The target is a WYL domain-containing protein from Acinetobacter.

Target sequence: MNLRIGLVRKKKEIVLSVQHQAAEHFEQRQLFSEQKIMKKNDDGSLIISSRIAHQDQIKSLIRFWIPHVKVISPIELQQSVESDLKSYLEI

Starting nanobody: QVQLQESGGGLVQAGGSLRLSCAASGRTDDLVRIGWFRQAPGKEREFVTAIVPVVGSANYADSVKGRFTISRDNAKNTAYLQMNSLKPEDTAVYYCAGAPRKNIGSRQRFGYWGQGTQVTVSS

Modelled complex:
Amino acid sequence: MNLRIGLVRKKKEIVLSVQHQAAEHFEQRQLFSEQKIMKKNDDGSLIISSRIAHQDQIKSLIRFWIPHVKVISPIELQQSVESDLKSYLEI
Amino acid sequence: QVQLQESGGGLVQAGGSLRLSCAASGRTDDLVRIGWFRQAPGKEREFVTAIVPVVGSANYADSVKGRFTISRDNAKNTAYLQMNSLKPEDTAVYYCAGAPRKNIGSRQRFGYWGQGTQVTVSS
């Protein structure tokens, strides 16, 4: 679907876990589209939300931050990233 | 550690409603997902629904969409499953399940389980 023809792709909310090793980067700037910090845990990790229409772009960013960023929701995105990693490892 | 306790199961006629509760205790701030599974006699345990408590986002199995609603009360560390328009095929033991942060990338998505509560829907 293409915004140029008047169709609007509905943005989906994703929820990510950011481990403490990467947390400062997410606190200092918005790395994901419409990023919100929803919680900072006692161990320094974050739960963040993002809203995006194009999952391929979000997966590219998630892959950049492996292993410090993991998908909490939606499950389908989590499974898709996991499948790519299994393919990479040939398991 | 997190302990999960279900309540609200019982016997109901087809078309009726029940509300299940799952009270979480212990290190509940560790939970990133809480949900419900069910297991009918002779069948494998199947996913029903889950919610991300921090955000309130929920997802549902196709078989229950439009009939079941998951919600949470973060102050009480409790998740609720409102089951409407119940059918005999909804008869099962319903288990509350919790996913800690450490289980996000694990094959076992949920690391904590309740004891289960029986839901029986008669024709």

All structures and binding outcomes here are predicted from modeled complexes, not measured.

Is the binder candidate R33->I/S57->P/I104->V a gain, a loss or a wash? A predicted loss against the start. Beforehand, binder R33 hydrogen-bonds to the backbone of target I72, and binder I104 rests against target K70 and I72. The candidate cannot be placed reliably, so its contacts offer no explanation.

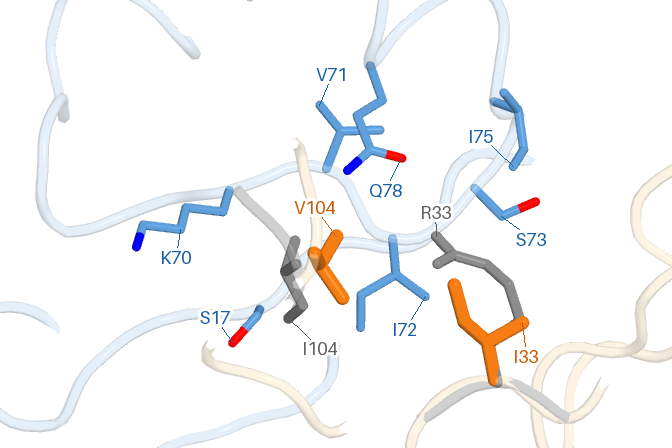
I104->V and R33->I are overlaid on the earlier pose near target K70 and I72, with old side chains gray, new ones orange and target residues blue. Only one of the repeated predictions is pictured each time, with dashes for its possible hydrogen bonds; some don't hold up in repeat predictions, and the text doesn't count them.

Would V54->I/N59->D be a gain or a loss for binding? A predicted gain, making this the incumbent. In CDR2, I54 keeps valine's contacts with target M38, K39 and I47. Where binder N59 only grazes target I75, D59 hydrogen-bonds to target S73 and the I75 backbone and packs against P74 and I75. Binder R33 also settles against target I72. The aspartate, a good hydrogen-bond acceptor, is a plausible cause, but neither swap is tested alone.

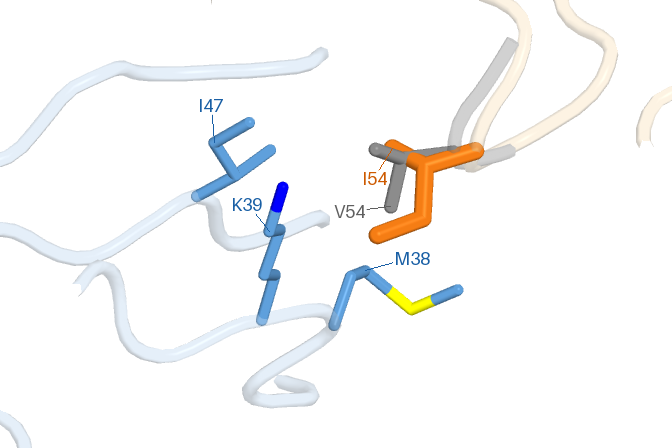
V54->I is shown beside target M38, K39 and I47.

Does V55->R reduce the binder's hold on the target? Yes, the predicted hold drops sharply. Binder V55 lies against target E13, V15 and M38, and with arginine no dependable pose emerges. A long, charged side chain probably fits poorly on this partly nonpolar patch.

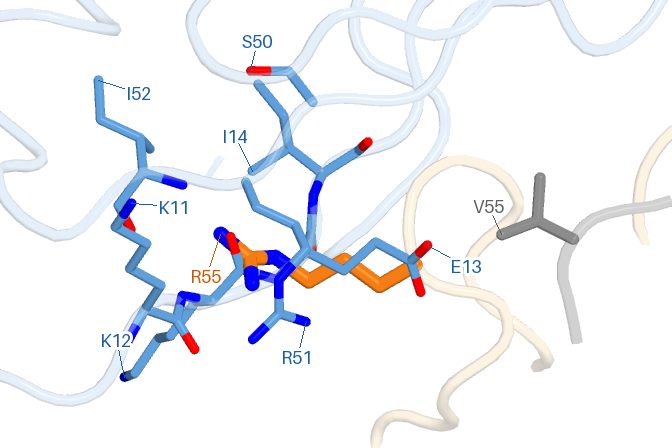
V55->R is overlaid on the earlier pose near target K12, E13 and R51.

Is I54->M/R101->L harmful or helpful? Neither, by prediction, so the incumbent stays. Binder M54 touches the same residues as isoleucine. In CDR3, R101 gives up a hydrogen bond to target N41 and a salt bridge to target D43, while leucine merely brushes the surface. Those polar links may be dispensable, though contacts also shift elsewhere.

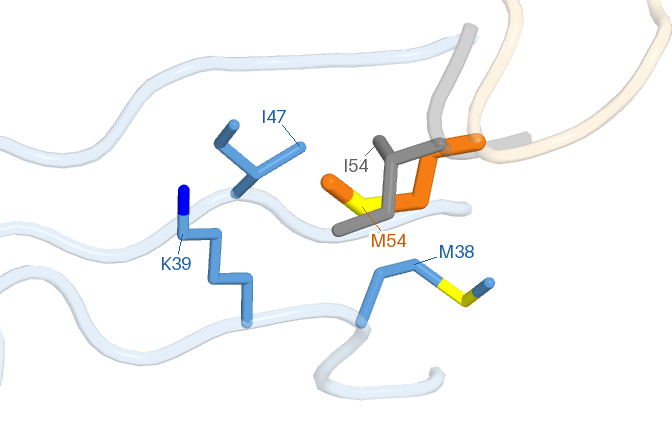
I54->M appears with target M38, K39 and I47.

Would I54->R/I104->A hurt the binder's grip? Yes, it is expected to weaken it greatly, and no trustworthy complex results. Arginine brings a positive charge to where binder I54 meets target M38, K39 and I47, and alanine shortens the side chain reaching target K70 and I72. Either could be costly.

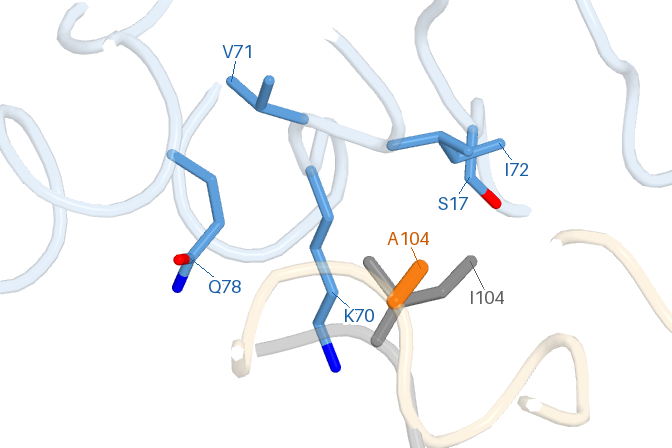
I104->A is drawn near target K70, V71 and I72.

A quick check on D59->W: gain, loss or wash? A computed loss. Tryptophan leans on target S73 but forfeits aspartate's hydrogen bonds and its packing against target P74 and I75. New contacts from binder R33 and R109 apparently fail to compensate, suggesting that this spot rewards a small hydrogen-bond acceptor over bulk.

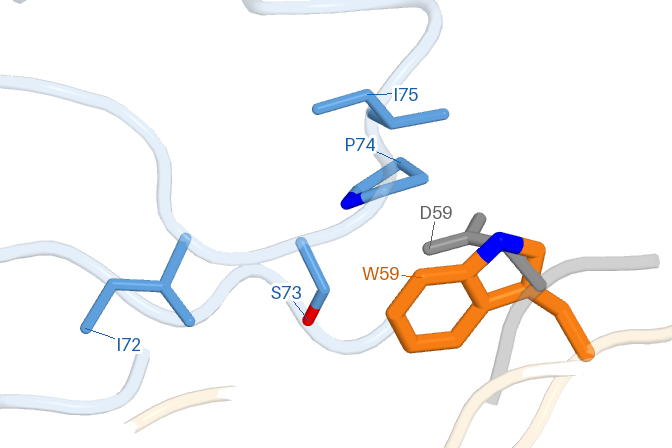
D59->W is shown with target S73, P74 and I75.

Would binding gain or lose from V32->A/R101->Y/I104->L? It is predicted to lose. Binder V32 and I104 both touch target I72 in the incumbent, so trimming one and reshaping the other may loosen that packing. Tyrosine also cannot keep the salt bridge to target D43. Without a reliable pose, the cause stays open.

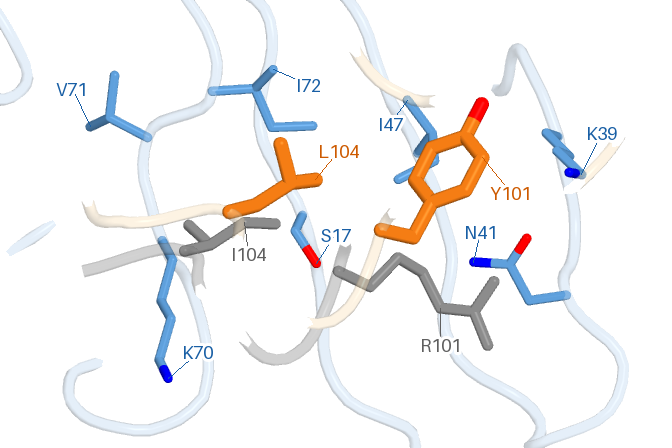
R101->Y and I104->L appear with target N41, I47, K70 and I72.

Does D29->Y/I104->Q/G105->H loosen the hold? Yes, severely in the prediction, which finds no convincing placement. In the incumbent, the backbone of binder D29 hydrogen-bonds to target K39, and binder G105 skims target Q78 and E82. Polar glutamine may suit target I72 poorly, or replacing glycine may strain CDR3, but these effects cannot be separated.

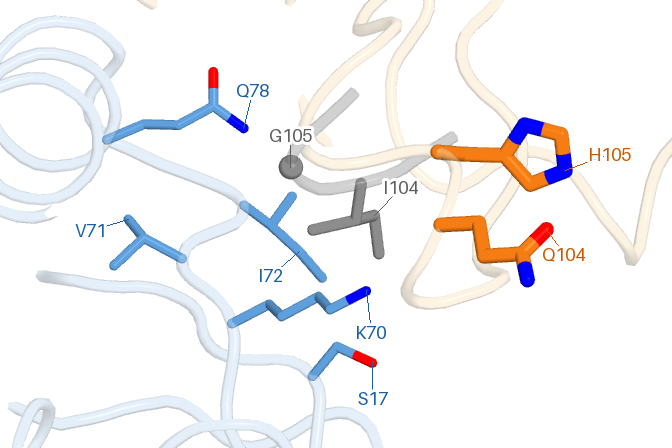
I104->Q and G105->H are overlaid on the earlier pose near target K70, I72 and Q78.

Is V55->T/S57->N/R101->F harmful or helpful? Helpful, as modeled, and all three swaps enter the incumbent. Binder T55, similar in size to valine, keeps target V15 and M38. Binder N57 hydrogen-bonds to the backbone of target E13, where serine reached the side chain, and adds packing against target V15. Binder F101 trades arginine's polar links for contact with target S17, S45 and I47, and binder V32 now touches that isoleucine too. A flat ring plausibly suits these strands, though the credit belongs to the trio.

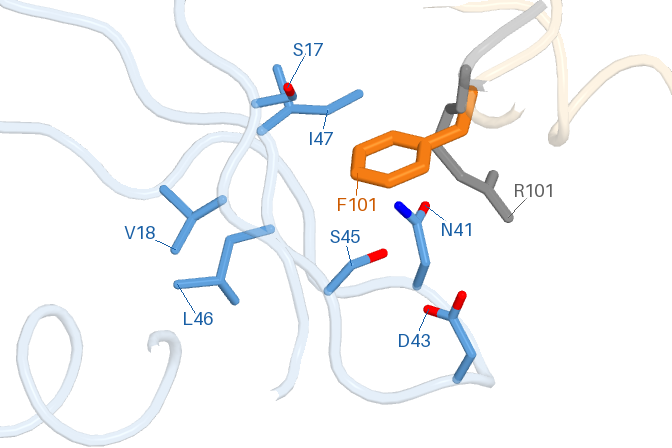
R101->F is shown among target S17, N41, D43, S45 and I47.

Would N57->H/F101->W hurt the grip? Yes, predicted binding weakens. Binder H57 hydrogen-bonds to target S73 in place of the E13 backbone and loses target V15. Binder W101 lies against target N41 and D43, away from phenylalanine's patch. Both larger side chains find partners, but perhaps less useful ones.

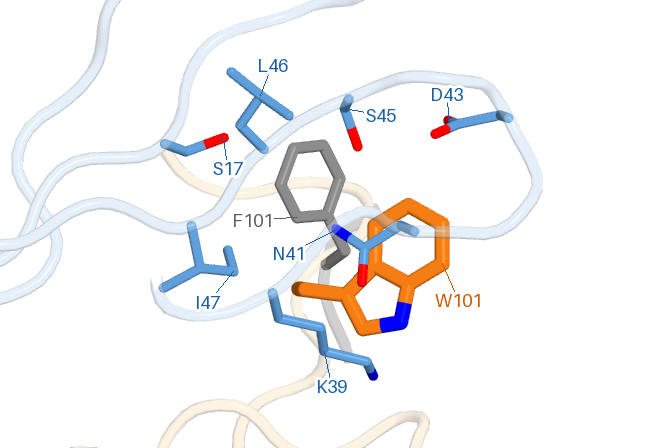
F101->W is drawn with target S17, N41, D43 and I47.

What about N57->A: gain, loss or wash? A predicted loss. Alanine hardly reaches target E13, V15 or S73. Although binder V52 picks up contact with target V15, this lone swap suggests that asparagine's hydrogen bond, its packing or both matter.

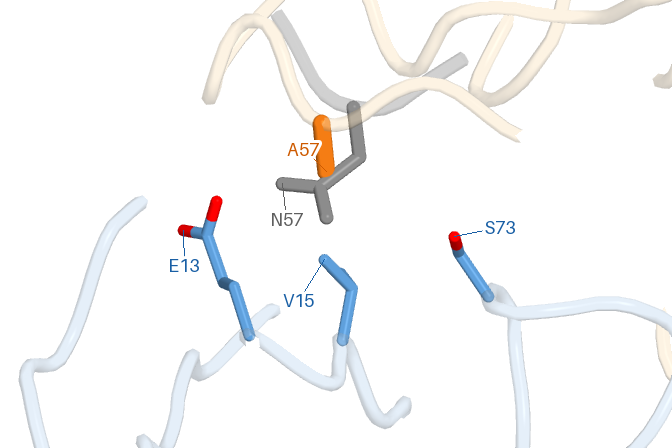
N57->A appears beside target E13, V15 and S73.

Would R27->K/D29->P/D59->T be a gain or a loss? A large predicted loss, with no dependable pose. Binder R27 has no lasting target contact. Proline could distort CDR1 where the backbone bonds to target K39, and threonine may not reproduce aspartate's bonds to target S73 and I75.

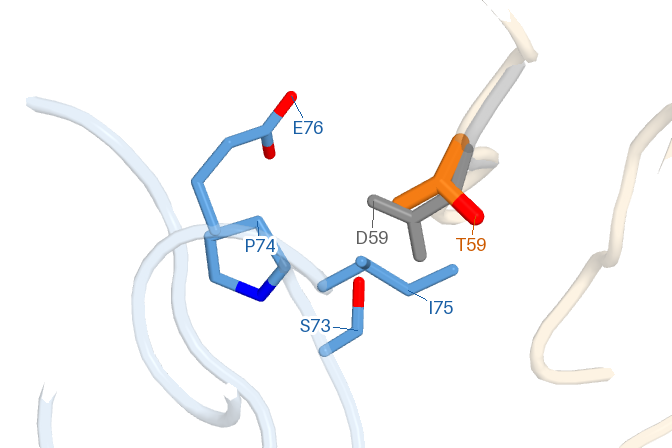
D59->T is overlaid on the earlier pose by target S73, P74, I75 and E76.

Does D59->V/F101->D/G105->D reduce the hold? Yes, the computed hold falls steeply, and the placement is uncertain. Valine's side chain cannot make the hydrogen bonds of binder D59, and aspartate at 101 puts a charge where a ring covers target I47. Both look unfavorable, and losing glycine may contribute.

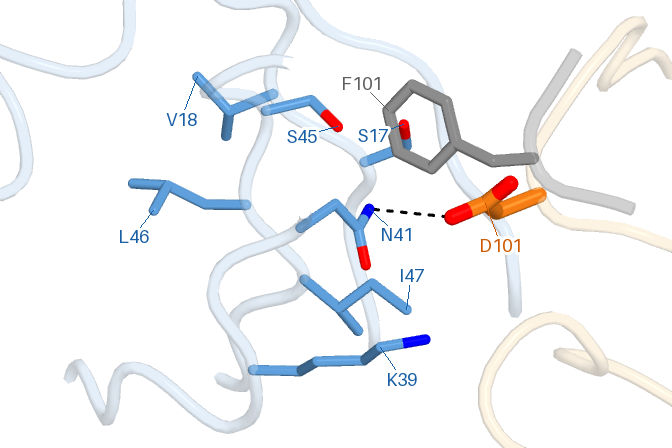
F101->D is shown near target S17, S45 and I47.

Is R33->M harmful or helpful? Very helpful, by prediction, and this candidate becomes the incumbent. In CDR1, methionine keeps arginine's contact with target I72 and adds target I75. Binder R109 also gains hydrogen bonds to the backbone of target V71 and I72, and packs against target I75. A flexible, nonpolar side chain probably suits these isoleucines, and removing a positive charge may let R109 approach.

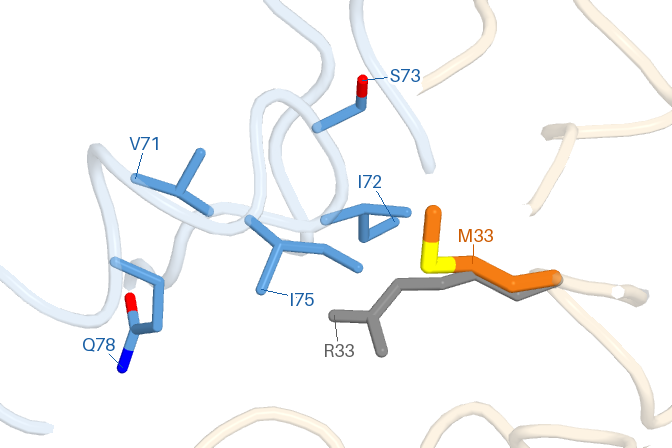
R33->M is drawn with target V71, I72 and I75.

Would V52->I/D59->T/I104->M hurt the grip? Yes, it is expected to weaken greatly, leaving no credible pose. Binder V52 only brushes the target in the incumbent, while binder I104 touches target I72. Every candidate replacing D59 has fared worse, which points toward its lost hydrogen bonds without clearing the other swaps.

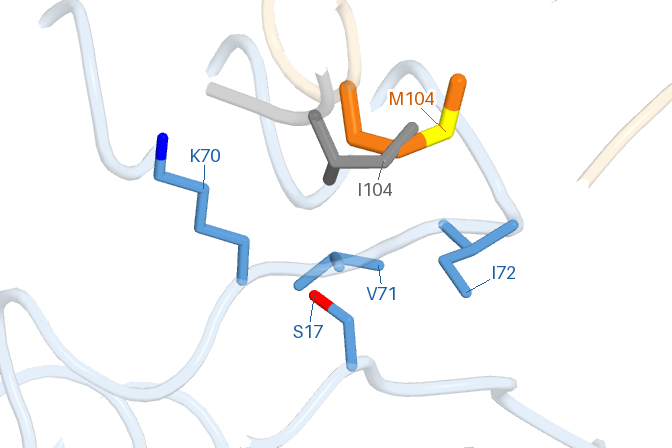
I104->M appears near target K70, V71 and I72.

And I104->V alone: gain, loss or wash? A predicted wash, so the incumbent keeps isoleucine. Valine still touches target I72 and also meets target K70, so a smaller branched side chain seems sufficient. This hints that the first candidate suffers from its other swaps, though the surrounding sequence differs.

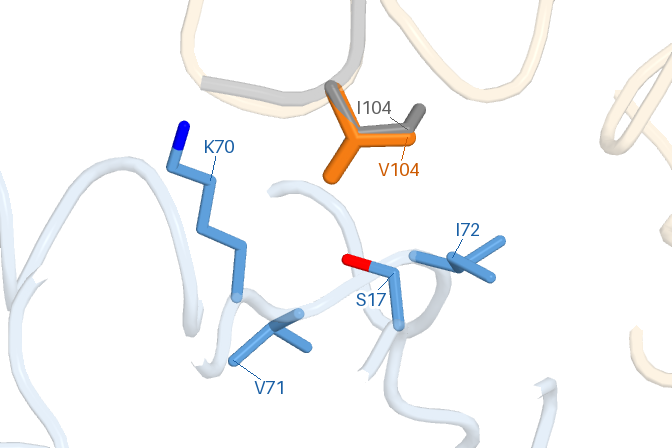
I104->V is shown beside target K70, V71 and I72.

The best design overall carries R33->M/V54->I/V55->T/S57->N/N59->D/R101->F, and is predicted to bind far better than the start, with a confidently modeled interface.

Final sequence: QVQLQESGGGLVQAGGSLRLSCAASGRTDDLVMIGWFRQAPGKEREFVTAIVPITGNADYADSVKGRFTISRDNAKNTAYLQMNSLKPEDTAVYYCAGAPFKNIGSRQRFGYWGQGTQVTVSS

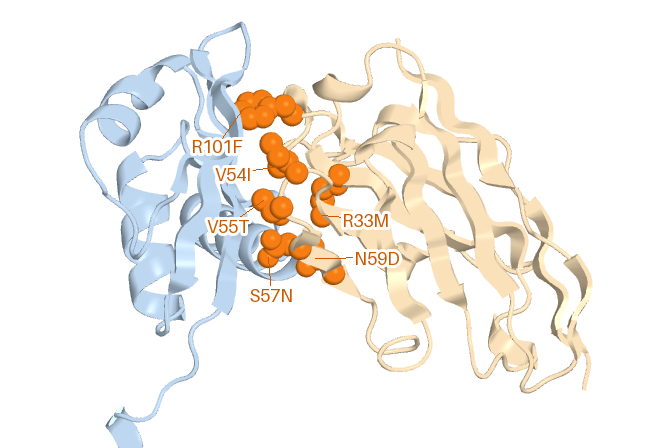
The whole final complex shows the target in pale blue and the binder in pale orange, with side chains that differ from the start as orange spheres.

So what does this target want from a binder? The predictions favor nonpolar cover over target I72 and I75, most clearly from methionine at binder 33, alongside binder V32, F47, F110 and isoleucine or valine at 104. They favor well-placed hydrogen bonds around that patch: binder D59 to target S73 and the I75 backbone, binder N57 to target E13, and binder R109 to the backbone of target V71 and I72. On evidence from combined swaps, they also favor phenylalanine at binder 101 over target S17, S45 and I47, isoleucine or methionine at binder 54 against target M38, and a compact threonine or valine at binder 55.

The clearest things to avoid are arginine at binder 55, alanine at 57 and tryptophan in place of D59, each unfavorable alone. With less certainty, the predictions also discourage arginine at binder 54, aspartate or tryptophan at 101, and straying from isoleucine or valine at 104.